A tryptophan projects from a β-strand of the target, an SRPBCC family protein from an Ilumatobacteraceae bacterium, at a site where sheet and helices meet. Its partner here is an 86-residue minibinder. All structures and binding outcomes below are computational estimates, and none has been measured.

Target sequence: MSASTPTPVRRGSRVEFSLSRTIDLTPDRAWEMLIDWPGHADWVPMTRIEVDPDNPDHFTAWSGVGRLALEDRMQVREIDHDSDVRRCVVDKIGPVLVGEAEFSVAAGPSGVTSIITWRENVHVPYLPRILAGIVGRVGGALFSHALRRMGSRAPQNRSS

Starting binder: LSKRDVKRALRRAIRILRENDDAVSVTISLRDDDGDSLNLRVEADNNDTLIAILRSILAAVDAVEGDDSDGLYAAFLFGSVALALF

Co-folded model of the target and the binder:
């Protein structure tokens, strides 16, 4: 297997999106949950995470059930733990989704919240119209649940 | 940033693309009073594919429970993943 070149954008589609949102987690806790790749399985429904035992910065997410699980191979490109705004860039290296994801965590307005910024730039080489509607319905429900669990999972923050 | 506002923007974008059948990219930008924001840019090989992608995102947004921004984040994140059935 060779990974010498990313998939070209000649055929297919490109989706870029960015979101910014305040959540009820401290910056330290939010960051810990976001960079704990195996731990994502605890709050992302129907998802398995497999980390390469020889390279912890290389991991695969399997989202779905059984043989209908989507394989999403990822590799950390850049991670900054030490700035006021912590930031990670992850490459998506196939087999289907090629591109990058970036997330950051900054202190929110109240000192016990965080502002999460999430950006993705993804190339998808092929999408039949009929399948897009079905997958969109299932995918939306799963990720909405995951986000609620992420916030709910960590309300154990103690604040005076 | 409500589910209703996002759906309206997506429907408007689809309408504009149908009226401009040589367009192969679209950008949607929304921001609410709380500072939450959404920016979406989609490019495709042709106009019909671009519209199909926006309809997929619209369906995902419509399928999310409730009318809050948590579902919108998930729908856009899942939209990029959900296109991977190939």

Numbered three-letter names always denote target residues, while substitutions and positions belong to the binder. At the outset, the binder's second strand pairs with the target strand from Arg14 to Ser20, and its third helix touches Phe17, Leu19, Leu97 and Phe143. Each round modifies the parent sequence, the best design so far.

Round 1 makes L40Q, D70G and A82Q. Only the leucine has a steady contact, with Phe17. Computed for this trio: weaker binding. The pose shifts, and the glutamine at 82 reaches Ala132 and Val135. Placing an amide against Phe17 may outweigh that gain.

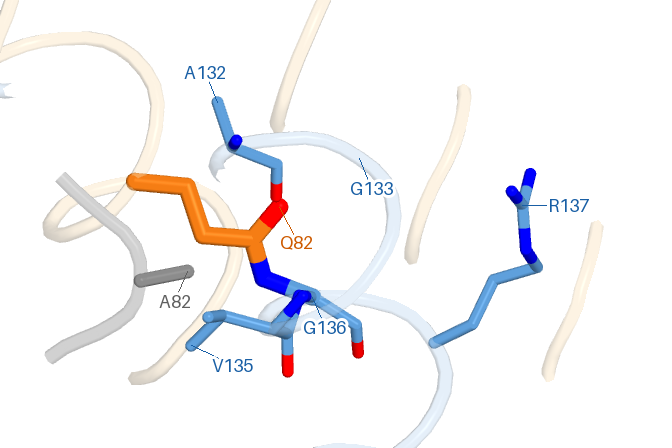
A82Q near Ala132 and Val135, with the old side chain gray, the new one orange and target residues blue. These views use one predicted model apiece and draw its polar contacts as dashes; a bond that most other predictions lack is treated as absent in the text.

Round 2 changes the third helix with F78Y, S80P and A82Y. The phenylalanine rests on Phe143, the serine grazes Phe17, and the alanine has no steady partner. The binder is predicted to bind more tightly and becomes the parent sequence. In a shifted pose, the tyrosine at 78 hydrogen-bonds to His40, while that at 82 meets Leu97 and Phe143. Tyrosine's combination of ring and hydroxyl plausibly suits this partly polar surface.

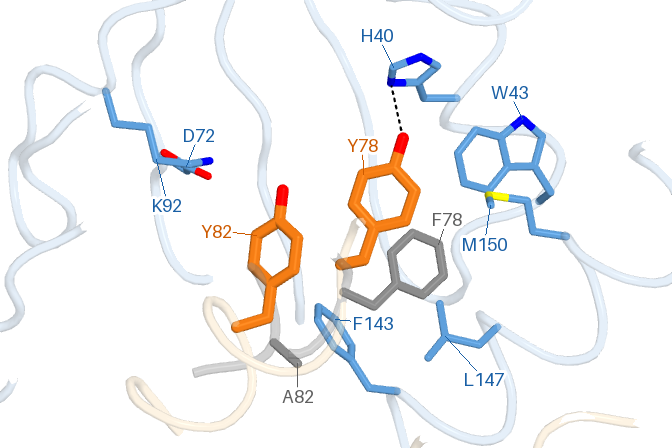
F78Y and A82Y near His40, Trp43 and Phe143.

Round 3 introduces L1S, D36E and D45L. Position 1 is free, the aspartate at 36 contacts Arg21 and Thr22, and that at 45 hydrogen-bonds to the Gly12 backbone. The variant is predicted to reduce affinity. Glutamate forms a salt bridge with Arg21, but the Gly12 and His40 hydrogen bonds disappear, probably at greater cost.

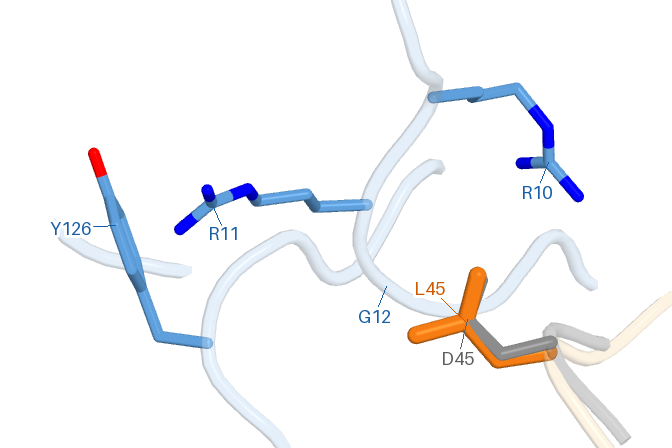
D45L beside Arg11 and Gly12.

Round 4 pairs L40S with A52Y. The leucine now only brushes Val15 through Phe17, and the alanine has no steady contact. The modeled complex suggests much looser binding. Serine hydrogen-bonds to the Glu16 backbone and tyrosine meets Ala132, but the His40 bond is lost. Removing a hydrophobic strand residue may disturb the binder's own packing.

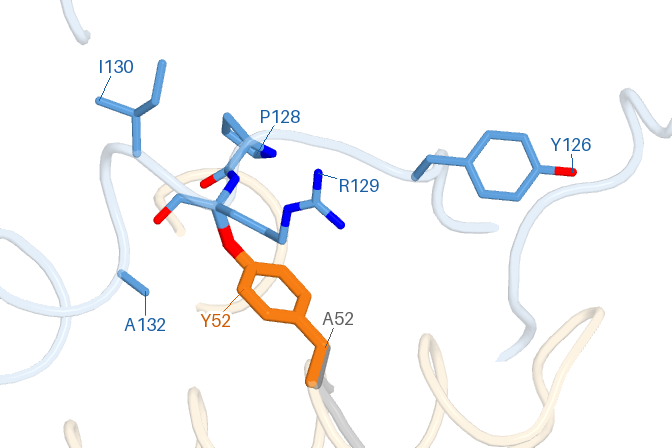
A52Y near Arg129 and Ala132.

Round 5 combines S37A, D45Q, P80S and F86N. The old residues contact Ser20, Gly12, Val15 (faintly) and Val135, respectively. The computed result is weaker binding. Backbone pairing at 37 survives, but the other three replacements make only glancing contacts. Lost packing on Leu19 and Trp118 and broken bonds to Gly12 and His40 likely contribute.

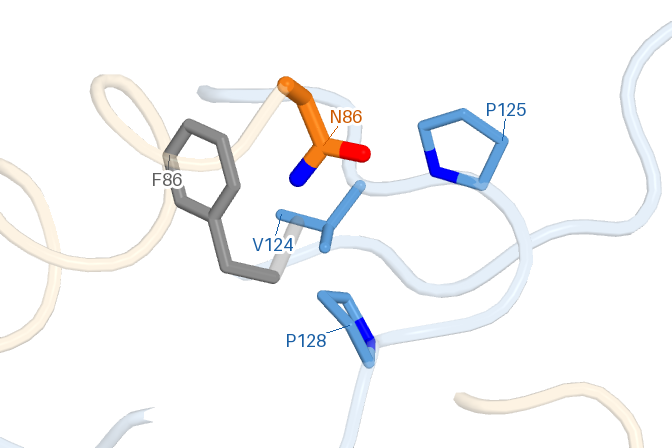
F86N near Val124 and Pro125.

Round 6 tries L40Y, R41L and D70E. The leucine skims the target strand, the arginine pairs with and lies against Glu16, and the aspartate grazes Ile23. This binder is expected to bind less tightly. Tyrosine covers Val15 and Phe17, and glutamate forms a salt bridge with Arg21, yet these apparently fail to repay lost packing on Glu16 and the missing His40 bond.

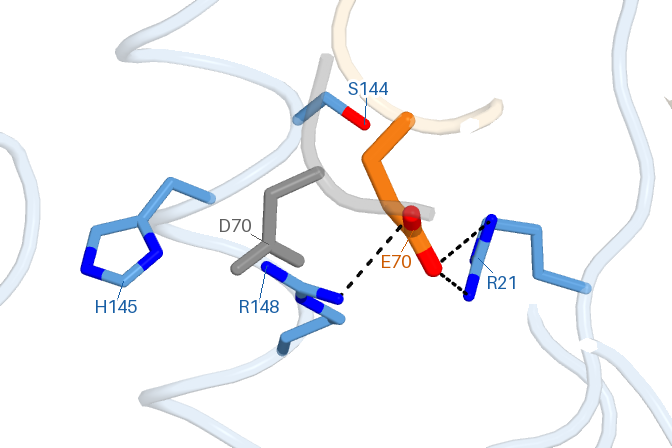
D70E near Arg21 and Arg148.

Round 7 makes L1H, L40M, R41L and A74Q. Positions 1 and 74 lack steady partners, while 40 and 41 lie along the target strand. The predicted effect is a large loss of affinity. Methionine reaches Phe17 and glutamine Trp43, while position 41 keeps only its backbone bond. The contacts do not explain so large a drop, though all four variants replacing the leucine at 40 have fared worse.

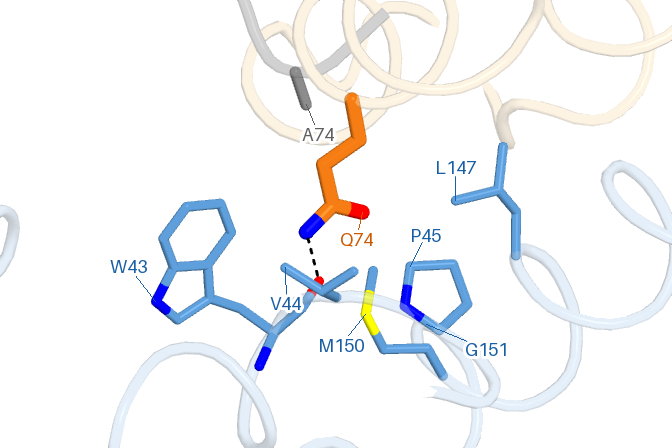
A74Q beside Trp43 and Val44.

Round 8 joins E43Q to P80A. The glutamate pairs through its backbone with Arg14, and the proline lightly touches Val15. The model suggests looser binding. Pairing persists and alanine meets Phe17, so the contacts offer no clear cause. Losing a negative charge near target arginines is one possibility.

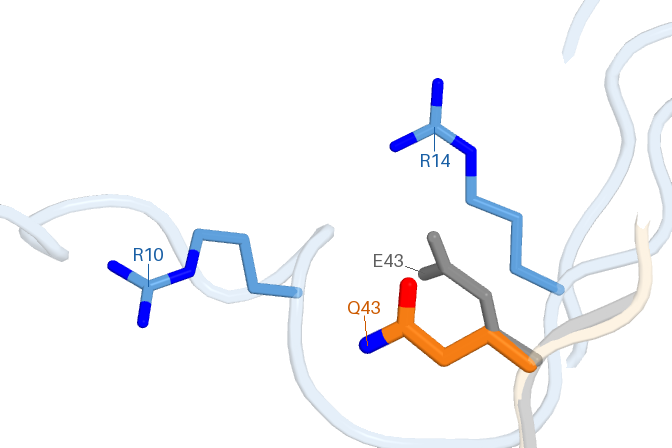
E43Q near Arg10 and Arg14.

Round 9 introduces S56D, L77I and L83M. The serine has no steady partner, while the leucines rest on Trp118 and Phe143, respectively. Computed for these substitutions: weaker binding. Isoleucine lands on Leu19, methionine finds no stable contact, and the His40 bond breaks. The shifted helix seems less well seated.

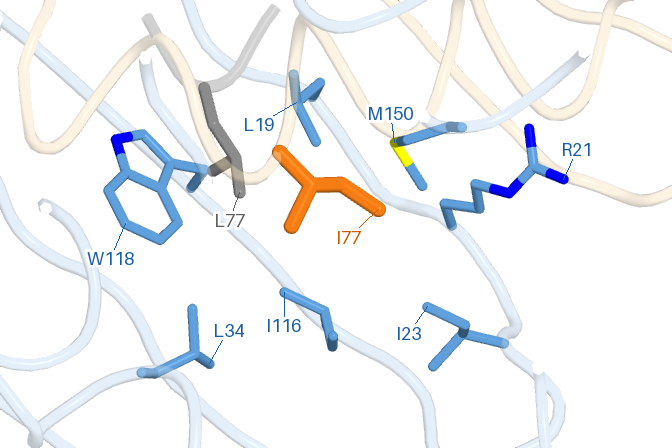
L77I near Leu19 and Trp118.

Round 10 combines N39V, A75P and Y82R. The asparagine hydrogen-bonds to Ser18, the alanine is free, and the tyrosine touches Leu97 and Phe143. The variant is predicted to bind about as tightly as the parent sequence, which is retained. Valine preserves backbone pairing, and arginine bonds to Ser63 and Asp72. Repulsion from nearby Lys92 and lost aromatic packing may cancel that gain.

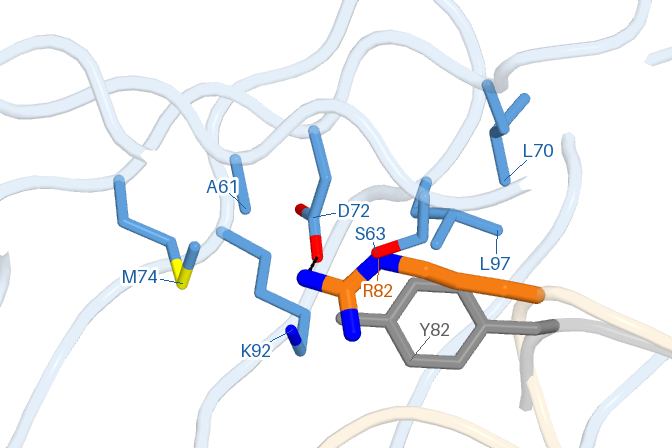
Y82R among Ser63, Asp72 and Lys92.

Round 11 makes N39D, A44S, D62E and Y73F. Position 39 bonds to Ser18, 44 grazes Gly12 and Ser13, 62 is free, and 73 touches Ile116. The set is predicted to enhance affinity and is carried forward. Phenylalanine now contacts Leu19, Arg21, Ile116 and Trp118, serine hydrogen-bonds to Ser13, and the tyrosine at 82 bonds to the Pro45 backbone. Shedding a hydroxyl may suit the largely nonpolar pocket around 73, although no variant isolates this.

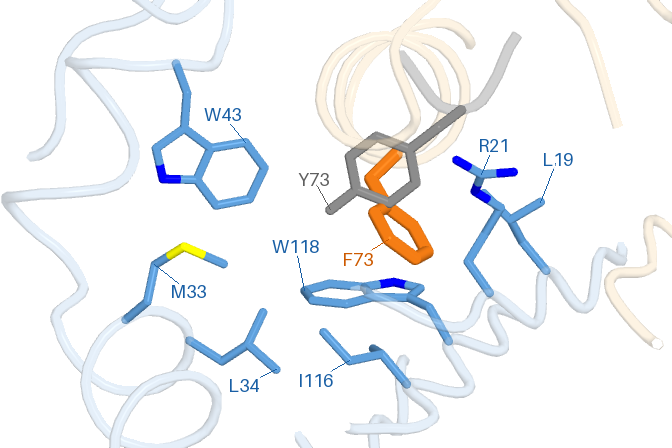
Y73F among Leu19, Arg21, Ile116 and Trp118.

Round 12 tries E65Q, D68N and F86L. The glutamate touches Ser152, the aspartate brushes Arg21, and the phenylalanine lies along the helix from Gly136 to Phe143. The modeled binding is essentially unchanged, and the parent sequence stays. Leucine contacts only Val135, but a new backbone hydrogen bond between position 68 and Arg21 may compensate.

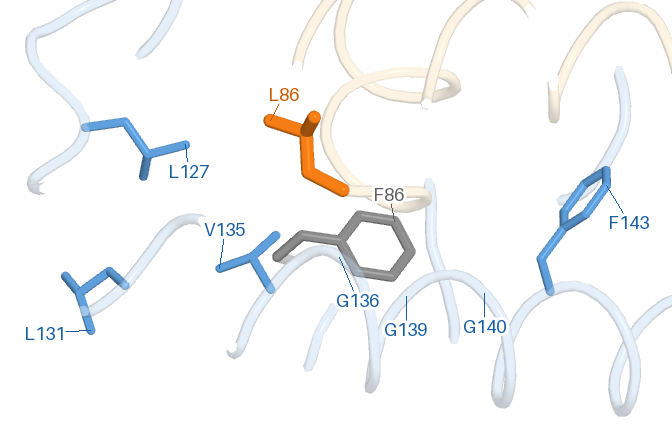
F86L near Val135, Gly136 and Phe143.

Round 13 introduces R41D, A59H, S69H and V81A. Position 41 pairs with Glu16, 59 grazes Phe143, 69 hydrogen-bonds to Arg21, and 81 touches Asp72 and Leu97. The computation gives weaker binding. Although the histidine at 59 settles on Phe143, aspartate brings like charge near Glu16, position 69 loses its bond, and alanine reaches only Leu70. Any of these three could be costly.

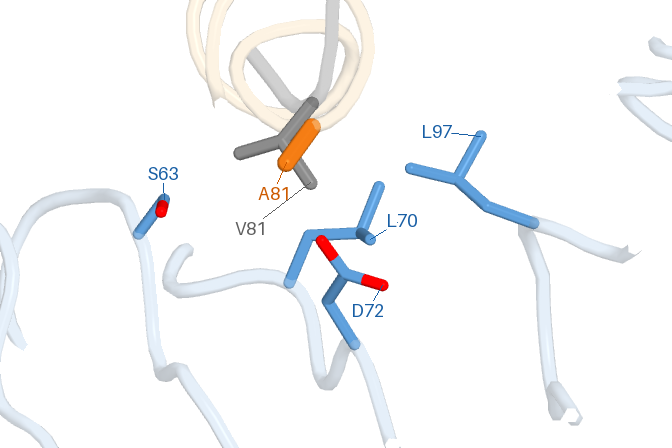
V81A near Leu70, Asp72 and Leu97.

Round 14 combines D36K, E65V and F73H. The aspartate forms a salt bridge with Arg21, the glutamate touches Ser152, and the phenylalanine occupies the pocket beside Trp118. This binder is expected to bind less tightly. Lysine cannot keep the salt bridge, and histidine hydrogen-bonds to Trp118 but leaves Arg21 and Ile116. Both charge reversal and a more polar ring are plausible penalties.

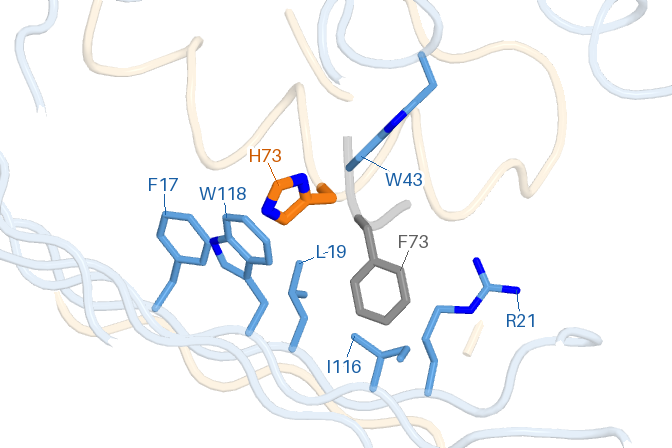
F73H near Leu19 and Trp118.

Round 15 pairs E65T with L77I. The glutamate touches Ser152, and the leucine contacts Trp43 and Trp118. The variant is predicted to raise affinity and becomes the parent sequence. Threonine has no steady partner, whereas isoleucine keeps both tryptophans and adds Val44, and the tyrosines at 78 and 82 find new packing. L77I also appeared in the unfavorable round 9, so any benefit probably depends on the surrounding sequence.

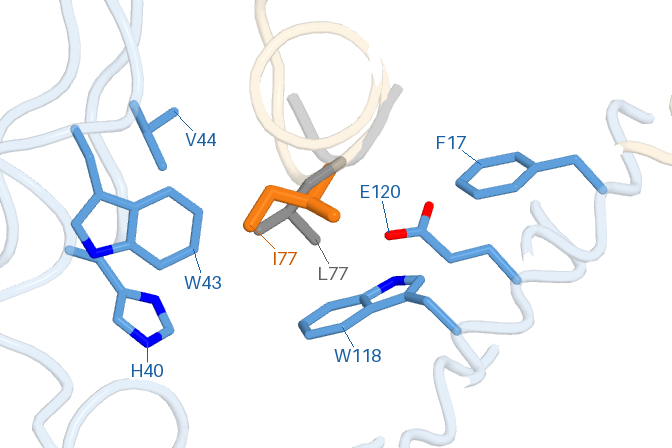
L77I among Trp43, Val44 and Trp118.

Round 16 makes S69P, D70I and V81L. The serine and aspartate both bond to Arg21, while the valine now lacks a steady contact. The modeled complex suggests tighter binding, and all three are kept. In a shifted pose, proline meets Leu25, isoleucine meets Met33 and Trp43, and leucine reaches Ser63, Leu70, Asp72, Val96 and Leu97. Added hydrophobic burial likely outweighs the surrendered polar bonds.

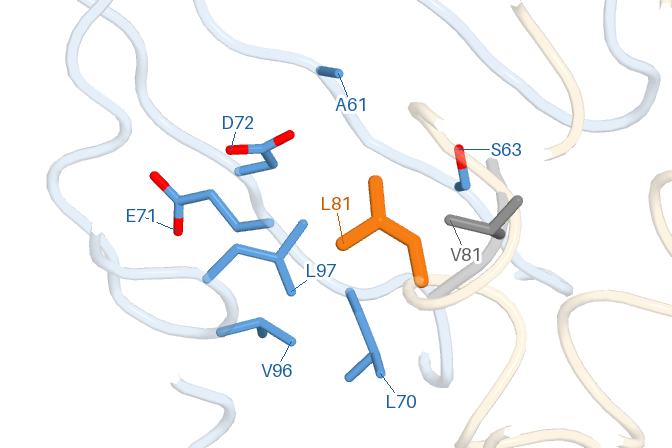
V81L among Leu70, Val96 and Leu97.

This design is the best overall, with a confidently modeled interface and predicted binding far stronger than at the start. It carries the substitutions of rounds 2, 11, 15 and 16.

Final binder: LSKRDVKRALRRAIRILRENDDAVSVTISLRDDDGDSLDLRVESDNNDTLIAILRSILAAVEAVTGDDPIGLFAAFIYGPLYLALF

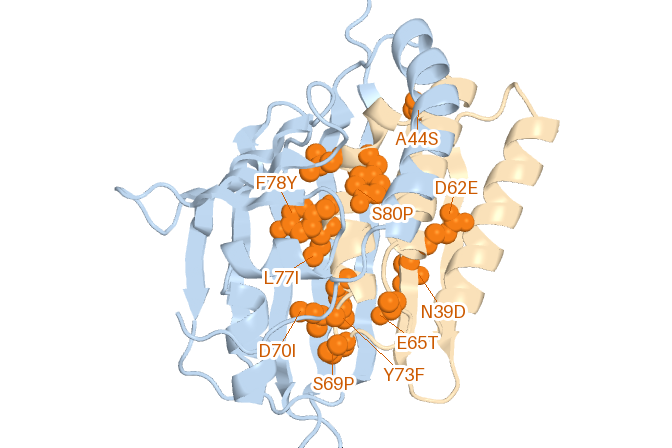
The final complex, with the target pale blue, the binder pale orange and side chains that differ from the start as orange spheres.

The predictions favor a binder that extends the target's sheet and seats a hydrophobic helix beside it. Positions 37, 39, 41 and 43 supply backbone pairing, supported by aspartates at 36 and 45 and serine at 44. The helix favors phenylalanine at 73 and an aliphatic residue at 77 against Trp118, tyrosine at 78 for His40, and leucine at 81 for Leu70 and Leu97. Tyrosine at 82 packs on Phe143, although arginine appears tolerable in an earlier parent sequence. Nonpolar residues at 69 and 70 extend the contact to Leu25, Met33 and Trp43.

The predictions disfavor variants that replace the leucine at 40, put like charges beside Glu16 or Arg21, shrink position 81, or break the bonds to Gly12 and His40. Because substitutions always arrive in groups, these preferences remain inferences about individual positions.